The target was a PqqD family protein from candidate-phyla bacteria, possibly a single domain of it: MEESFKPRISCRFKIRQDIESWIGFFETRGVLTFNEAGAFIAGQMEGGKTIRQIGEAAKDRFPNMEDPMNEVISIAEQLKEAGLFE

The starting binder was a nanobody, numbered here sequentially along its chain: QVQLVESGGGLVQPGGSLRLSCAASGFTVYDWNMYWVRQAPGKGPEWLSHMSAGSDNTKYTDSVKGRFTISRDNAKNTLYLQMNSLKPDDTAVYYCVAAEDGPPSPLYWGQGTQVTVSS

Predicted complex (target, then binder):
């Protein structure tokens, strides 16, 4: 996935924290778990930021993350494969 | 192939108790994040309890604290929900839900078991 790509999550997919777990919901059913960093990364995928920009935002928010670009690409590919992009 | 099968639902009077079971196959319940979730008619899903992967750490939503207890039997690969002091507001379909540790991870849902609390 190219660093210039601007991922956009479906408007039917929402992420929220429930009982200390980050849960991604498609419409009303929980379909994925996330950790805090993953939930932040996925939440940036609103169509206005490139993969590179999301990686920079992740590094700023989570400065101890080992490979922010790889995490962003990995999450984007998993969401795409699950049919959760627009 | 991951499978979750709930059982133990039914009709119970207010103040009563019920134990739900969730038989798991295709994975080891100790190694996964395990949850109980309920959905009442006309309401969104409510996440009730969580047992963390690889530990005995448990969490509960406020509406069930002190009344419900999540547990597991690793030898039987089964998750339980002990429900005490049941109220009409506890009437719902109850689901066992599981995710492999190492997010992002897919959530797997059982078929659900109906609990009805009514006099």
């Amino acid at each position: 996935m190219e660093e210039s790509f601007k991922p956009r999550i479906s408007c039917r997919f929402k992420i929220r924290q429930d009982i200390e777990s980050w849960i991604g919901f498609f419409e009303t059913r929980g379909v994925l778990t996330f950790n805090e960093a993953g939930a932040f990364i996925a939440g940036q995928m609103e169509g206005g930021k490139t993969i590179r920009q999301i990686g920079e935002a992740a590094k700023d928010r989570f400065p101890n993350m080992e490979d922010p670009m790889n995490e962003v690409i990995s999450i984007a590919e998993q969401l795409k494969e699950a049919g959760l992009f627009e | 192939q991951v499978q979750l099968v709930e059982s133990g639902g039914g009709l119970v009077q207010p103040g009563g108790s019920l134990r739900l079971s969730c038989a798991a196959s295709g994975f080891t319940v100790y190694d996964w994040n395990m949850y109980w979730v309920r959905q009442a008619p006309g309401k969104g899903p409510e996440w009730l309890s969580h047992m963390s992967a690889g530990s005995d750490n448990t969490k509960y939503t406020d509406s069930v604290k002190g009344r419900f207890t999540i547990s597991r039997d690793n030898a039987k690969n089964t998750l339980y929900l002990q429900m005490n002091s049941l109220k009409p507001d506890d009437t719902a379909v109850y689901y066992c839900v599981a995710a492999e540790d190492g997010p992002p991870s897919p959530l797997y849902w059982g078929q659900g078991t109906q609990v009805t609390v009514s006099s």

The starting site lay largely on the target's strands. The binder's CDR3 ran along target residues Gly30 to Asn35, pairing backbones with Val31 and Thr33 and reaching Ile75 and Gln78 on a helix. Binder residues Tyr35, Trp47, His50 and Lys59 covered a patch between target Asp18 and Phe25, while Trp109 met target Arg29 and Gly30. Nothing was measured in a laboratory; every structure and outcome was computed.

## Mutant 1: S105G

Binder Ser105, in CDR3, hydrogen-bonded through its backbone to target Thr33. The edit S105G was predicted to be strongly destabilizing for binding. Glycine kept the backbone pairing but lost another hydrogen bond to Thr33; its flexibility may also have loosened the loop.

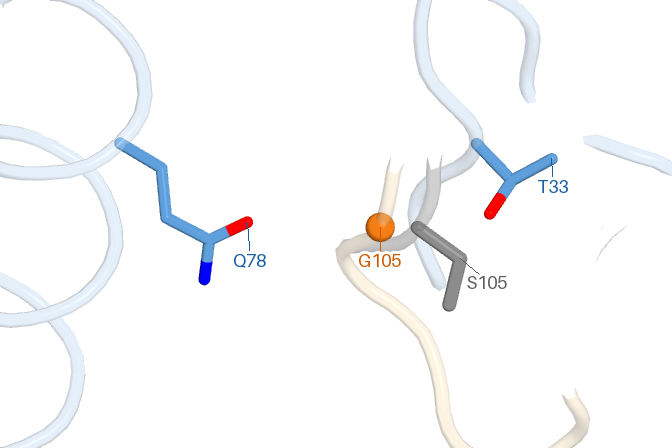
S105G near target Thr33 and Gln78, with the old side chain gray, the new one orange and target residues blue. The close-ups each come from a single predicted structure, whose polar contacts are dashed; a bond that most other predictions lack is treated as absent in the text.

## Mutant 2: P106I

Binder Pro106 only grazed target Val31 and Leu32. With P106I, predicted affinity increased, and this mutant became the running best. Isoleucine made equally little contact, so any benefit was probably indirect: binder Trp47 gained target Ile19, and Pro104 gained target Leu32. The hydrogen bond lost in the previous mutant disappeared here too, suggesting it was dispensable.

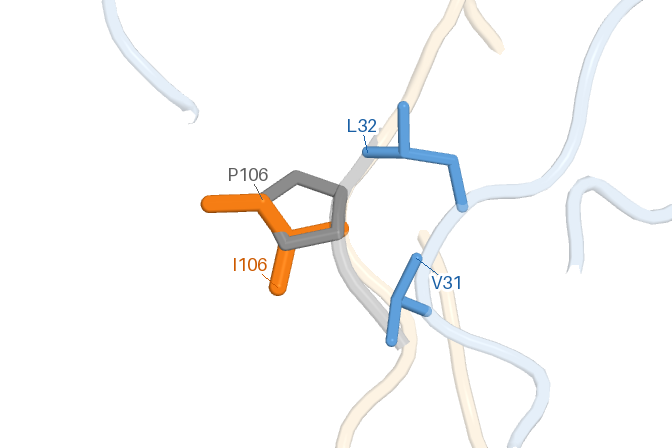
P106I beside target Val31 and Leu32.

## Mutant 3: Y35L, P103Y, L107F

Binder Tyr35, in CDR1, hydrogen-bonded to target Ser21, Pro103 touched target Ile75, and Leu107 lay across target Gly30 to Thr33. The mutant was predicted to bind far less tightly than the running best. It could not be placed reliably on the target. Leucine cannot supply tyrosine's hydroxyl, but no single edit could be blamed.

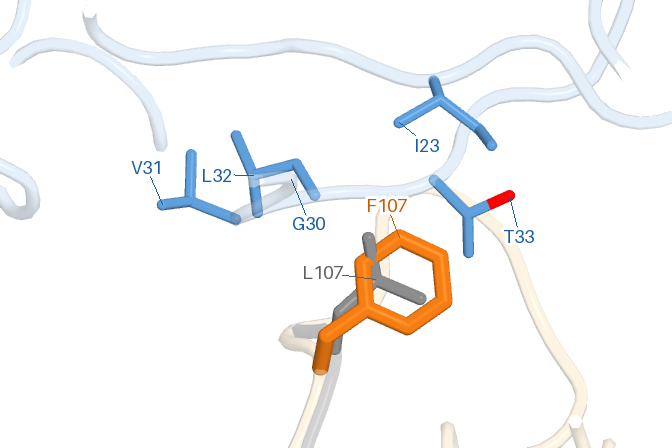
L107F with target Ile23 and Gly30 to Thr33.

## Mutant 4: K59R, S105K

Binder Lys59, in CDR2, formed a salt bridge with target Glu20, and Ser105 paired with target Thr33. Relative to the running best, these edits made a poorer predicted binder. Arg59 kept the bridge and Lys105 the pairing, so the contacts left the decline unexplained.

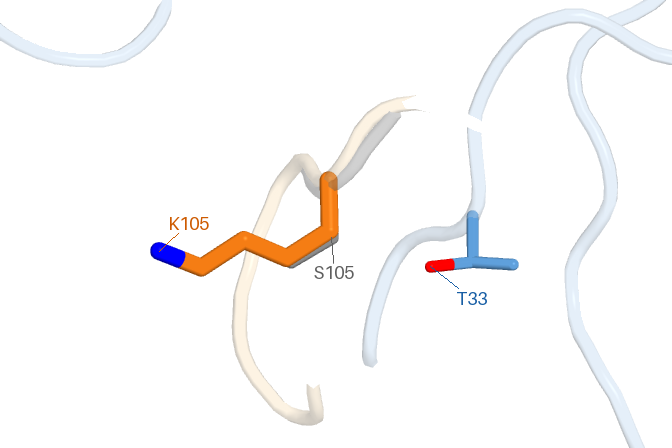
S105K beside target Thr33.

## Mutant 5: S105Q

This edit lengthened binder Ser105, the backbone partner of target Thr33. All told, the mutant was expected to bind much more weakly. Gln105 regained the extra hydrogen bond to Thr33, but binder His50 lost a bond to target Ser21 and Pro104 left target Leu32. With glycine also unfavorable, the loop seemed to need serine's particular size or backbone preferences.

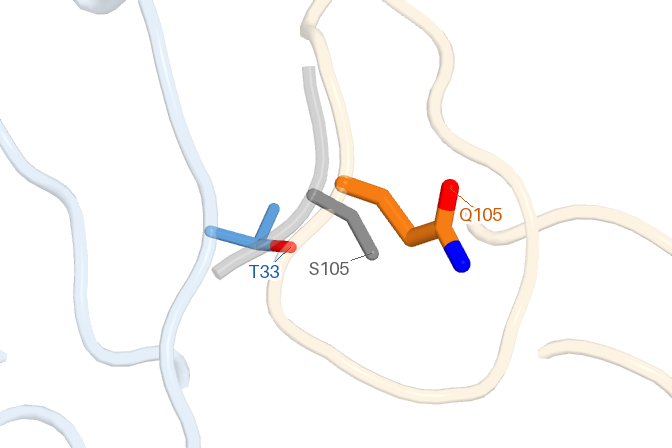
S105Q beside target Thr33.

## Mutant 6: H50M, P103H, S105Y

Binder His50, in CDR2, contacted target Ile19 and Ser21, while Pro103 met target Ile75 and Ser105 paired with target Thr33. When all three were replaced, modelled binding dropped sharply. No dependable complex emerged. Losing Ser105 was a plausible cause, though it was not isolated here.

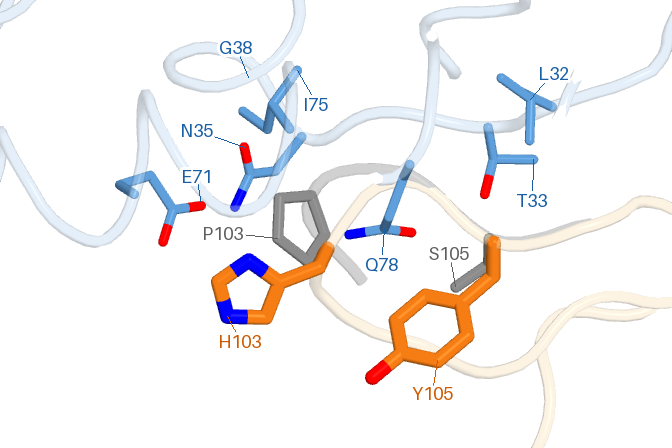
P103H and S105Y among target Thr33, Asn35, Glu71 and Ile75.

## Mutant 7: I106S, L107F

Binder Ile106 brushed target Val31 and Leu32, whereas Leu107 rested on that strand and paired with Val31. The two edits were computed to be strongly destabilizing for binding. Ser106 remained peripheral. Phe107 kept leucine's contacts and added target Ile23, but binder Trp47 lost target Asp18 and Phe25. The larger ring may have displaced the neighboring framework, although the serine could also have contributed.

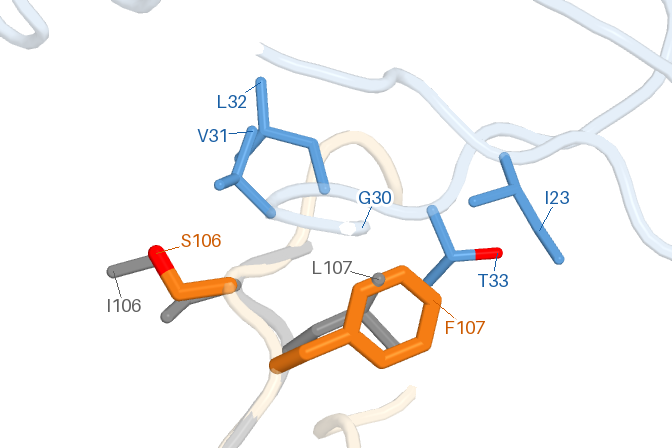
I106S and L107F with target Ile23 and Gly30 to Thr33.

## Mutant 8: N57D, P103Y, P104A

Binder Asn57 had no lasting target contact, Pro103 touched target Ile75, and Pro104 lay against target Leu32, Phe34, Ile75 and Gln78. The mutant's predicted affinity increased, and all three edits entered the running best.

Asp57 stayed clear of the target, and Ala104 retained only Phe34. Tyr103, however, paired backbones with target Asn35 and spread over target Ala37, Gly38, Met65, Glu71 and Ile75. A flat ring suits a surface left open by small residues, and tyrosine has the backbone NH that proline lacks. It was the likeliest contributor, though never tested alone.

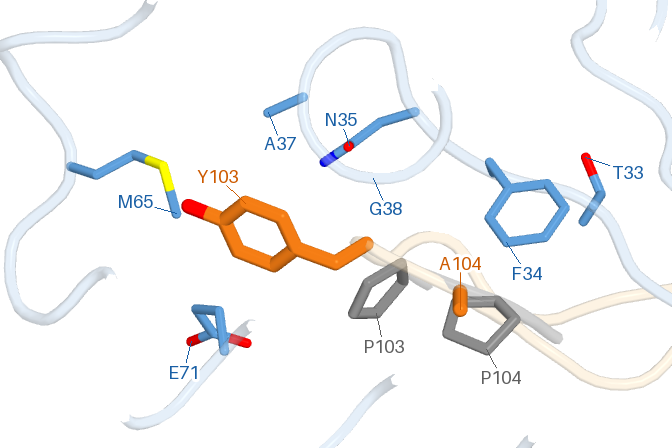
P103Y and P104A with target Phe34, Asn35, Ala37, Gly38, Met65 and Glu71.

## Mutant 9: S55T

Binder Ser55, in CDR2, made no persistent contact with the target. The mutant was predicted to bind about as tightly as the running best and was not kept. Threonine was likewise out of contact, so its extra methyl group presumably had nothing to act on.

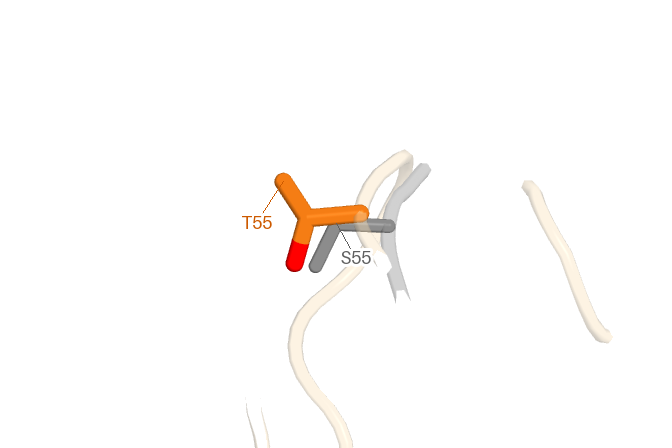
S55T, with no target residue near enough to be drawn.

## Mutant 10: H50Q, G102S

Binder His50 rested on target Ile19, and Gly102 paired backbones with target Asn35. Compared with the running best, these edits yielded a poorer binder in the prediction. Ser102 preserved the pairing, while Gln50 exchanged the Ile19 contact for a hydrogen bond to target Ser21. Covering the hydrophobic isoleucine may have been worth more than that bond.

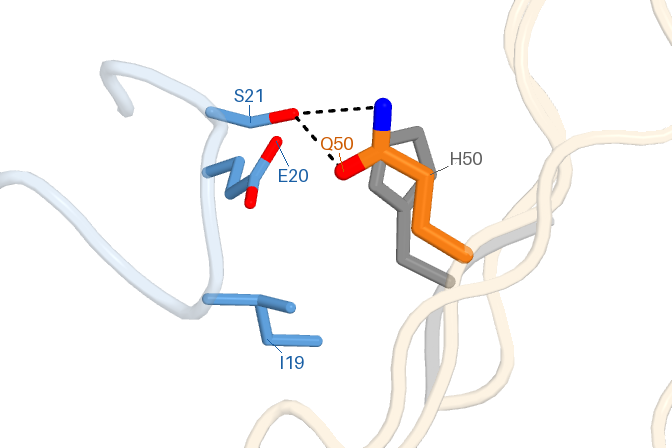
H50Q near target Ile19, Glu20 and Ser21.

## Mutant 11: A99N, Y103N, S105L

Binder Ala99 and Ser105 both met target Thr33, and Tyr103 covered the target's helical surface. Overall, the mutant was expected to bind far more weakly. Its placement was too uncertain to assign contacts. Removing the ring and replacing Ser105 were both plausible causes, and crowding at position 99 could not be excluded.

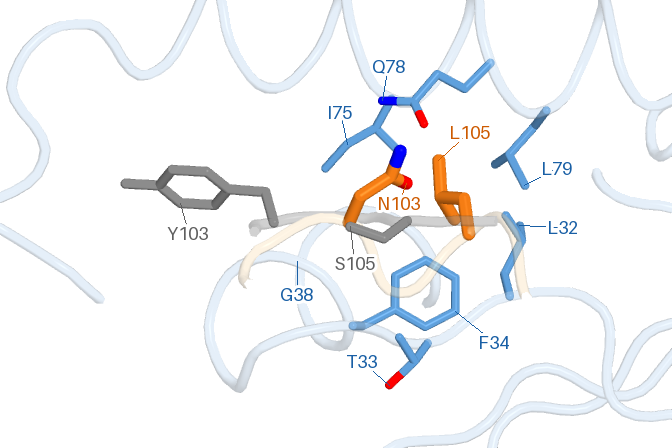
Y103N and S105L laid onto the earlier pose, near target Thr33, Phe34, Gly38 and Ile75.

## Mutant 12: Y35R, S105R, I106L

Binder Tyr35 contacted target Ser21 and Ile23, Ser105 paired with target Thr33, and Ile106 skimmed target Val31 and Leu32. With these edits, computed binding fell steeply. The binder adopted a different pose: Arg35 had no steady partner, Arg105 paired with target Asn35, and Leu106 met target Leu32, Phe34 and Leu79. CDR3 had apparently slipped along the strand, and its new contacts did not compensate.

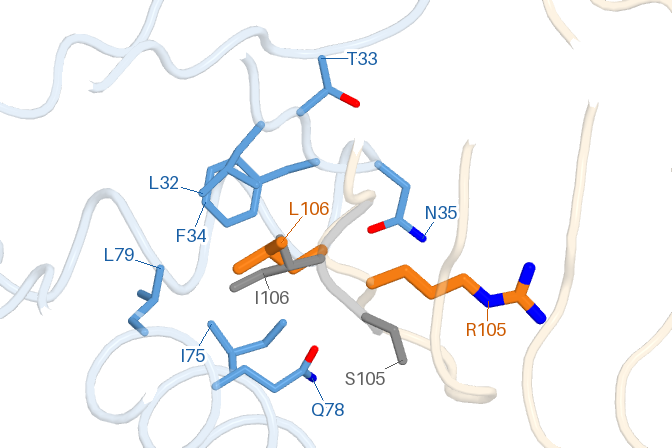
S105R and I106L near target Leu32, Phe34, Asn35 and Leu79, with the old binder laid onto the new pose.

## Mutant 13: G102A, Y103I, S105E

Binder Gly102 and Tyr103 paired with target Asn35, and Ser105 with target Thr33. This combination was predicted to be highly destabilizing for binding. Ala102 lost its backbone bond, Ile103 fell short of target Met65, and Glu105 kept its pairing. Reduced coverage of the helical surface and the loss of Ser105 may both have mattered.

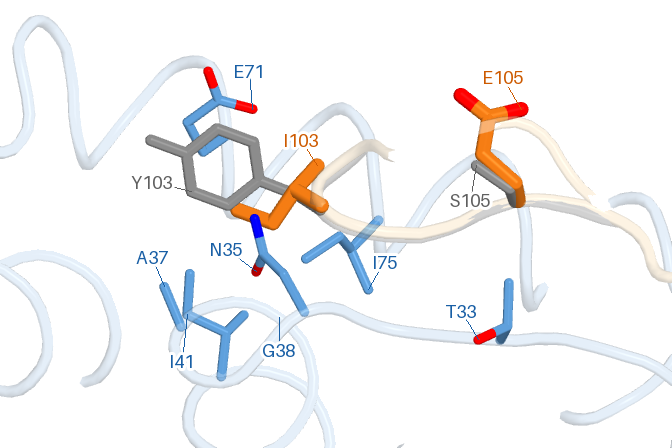
Y103I and S105E with target Thr33, Asn35, Gly38, Glu71 and Ile75.

## Mutant 14: K59V, A99S

Binder Lys59 held the salt bridge to target Glu20, and Ala99 sat against target Thr33. Predicted affinity increased, making this mutant the running best. Val59 gave up the bridge but touched target Ile19 as well as Glu20, and Ser99 added a hydrogen bond to Thr33. Binder Tyr35 also gained both Ile19 and Thr33, and His50 bonded to the Ile19 backbone. Closer packing and a well-placed hydroxyl probably outweighed the lost charge pair, though the edits were not separated.

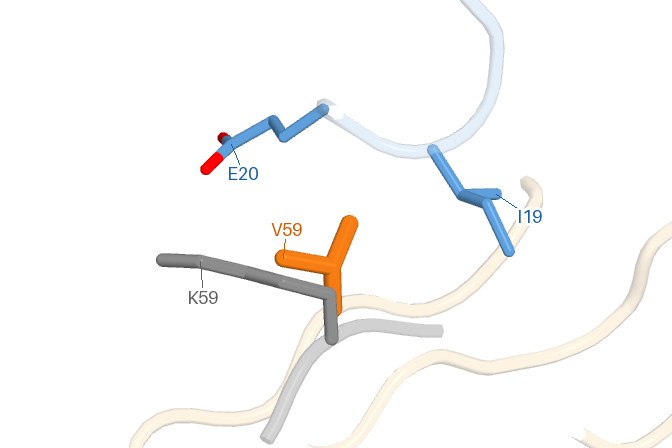
K59V beside target Ile19 and Glu20.

## Mutant 15: Y35M, V59L, S99E

Binder Tyr35 bridged target Ile19, Ser21 and Thr33, Val59 touched target Ile19 and Glu20, and Ser99 bonded to Thr33. The mutant was modelled as binding much less tightly than the running best. No trustworthy pose was found. Methionine lacks tyrosine's ring and hydroxyl, and glutamate may have been too large for the space beside Thr33.

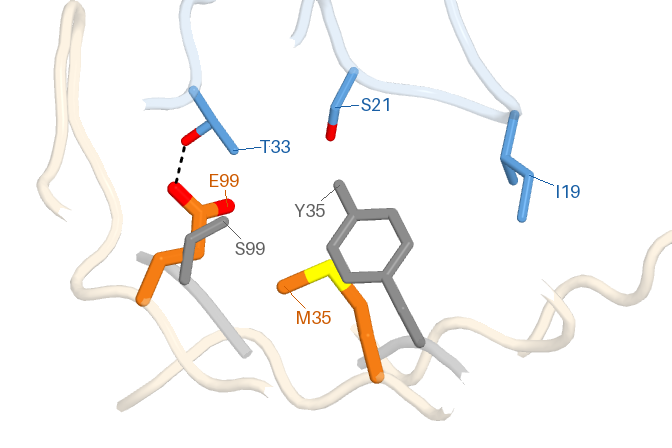
Y35M and S99E near target Ile19, Ser21 and Thr33.

## Mutant 16: H50I, G102K, I106P

Binder His50 packed against target Ile19 and bonded to its backbone, Gly102 paired with target Asn35, and Ile106 remained peripheral. Relative to the running best, the edits gave a roughly equivalent predicted binder and were not retained. Ile50 still covered Ile19 and Lys102 kept the pairing, suggesting that these contacts mattered more than residue identity. Pro106 again made little contact; its return was tolerated or offset by the other edits.

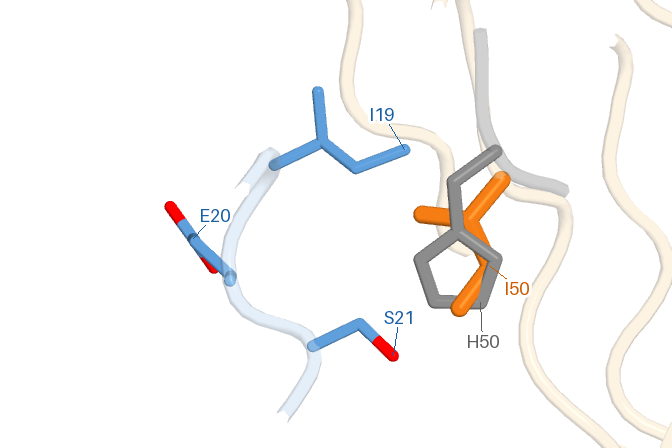
H50I near target Ile19, Glu20 and Ser21.

## Mutant 17: V59N, A104M

Binder Val59 touched target Ile19 and Glu20, and Ala104 touched target Phe34. On balance, the mutant was expected to bind no differently, and the running best stood. Asn59 kept both partners, while Met104 extended to target Leu32, Ile75, Gln78 and Leu79. Binder His50 lost its bond to Ile19. Either the added packing counted for little or changes elsewhere cancelled it.

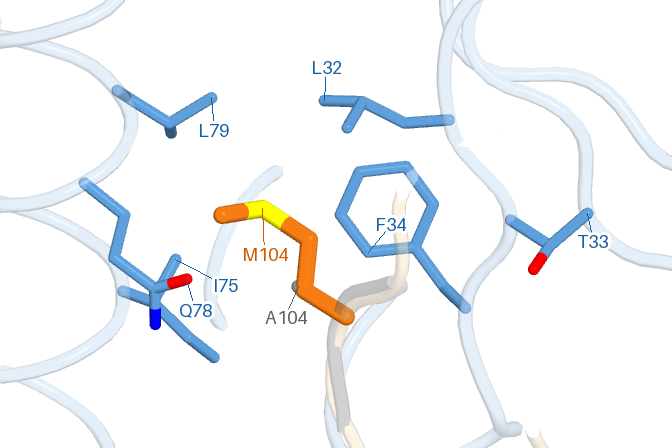
A104M among target Leu32, Phe34, Ile75, Gln78 and Leu79.

## Mutant 18: Y103T, I106Y, L107S

Binder Tyr103 lay across the target's helices, Ile106 grazed the strand, and Leu107 covered target Gly30 to Thr33. After these edits, modelled binding dropped. Thr103 kept target Asn35 and bonded to target Glu71. Tyr106 bonded to target Gln78 and Glu81, and Ser107 to the target backbone at Gly30 and Val31. These hydrogen bonds apparently could not replace the broad packing of the original tyrosine and leucine.

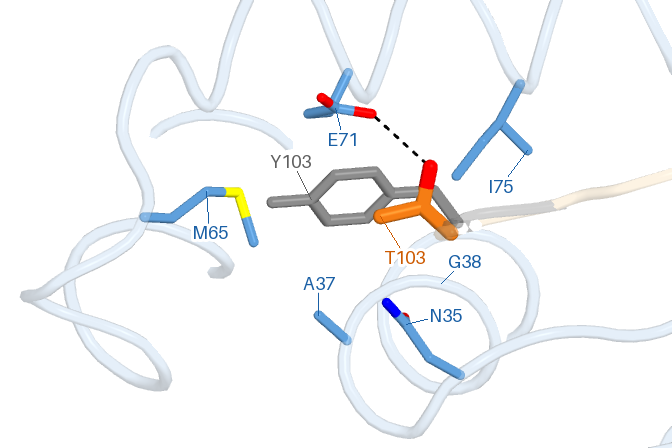
Y103T with target Asn35, Ala37, Gly38, Met65, Glu71 and Ile75.

## The resulting design

The overall best was mutant 14, carrying N57D, K59V, A99S, P103Y, P104A and P106I: QVQLVESGGGLVQPGGSLRLSCAASGFTVYDWNMYWVRQAPGKGPEWLSHMSAGSDDTVYTDSVKGRFTISRDNAKNTLYLQMNSLKPDDTAVYYCVASEDGYASILYWGQGTQVTVSS

Its interface was confidently modelled, and it was predicted to bind far better than the starting nanobody.

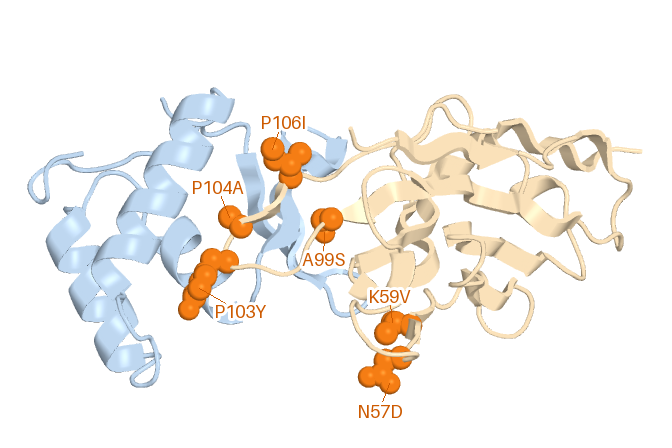
The final complex, with the target pale blue, the binder pale orange and side chains changed from the start as orange spheres.

The predictions favored a CDR3 whose backbone paired with target Val31, Thr33 and Asn35 through binder positions 107, 105, 103 and 102. They favored leucine at 107, serine at 105, a broad aromatic ring at 103 over the target's helices, and a small residue, preferably serine, at 99. Around target Ile19 and Ser21, they favored Tyr35 and side chains at 50 and 59 that covered the isoleucine, with no need for a salt bridge to target Glu20. Binder Trp47 and Trp109 supplied framework packing but were never varied, while positions 55, 102, 104 and 106 allowed some latitude.

The predictions argued most clearly against replacing Ser105, which was unfavorable both alone and in every combination. On the weaker evidence of combined edits, they also argued against replacing Tyr35 or Leu107, shrinking Tyr103, and trading broad packing for extra hydrogen bonds.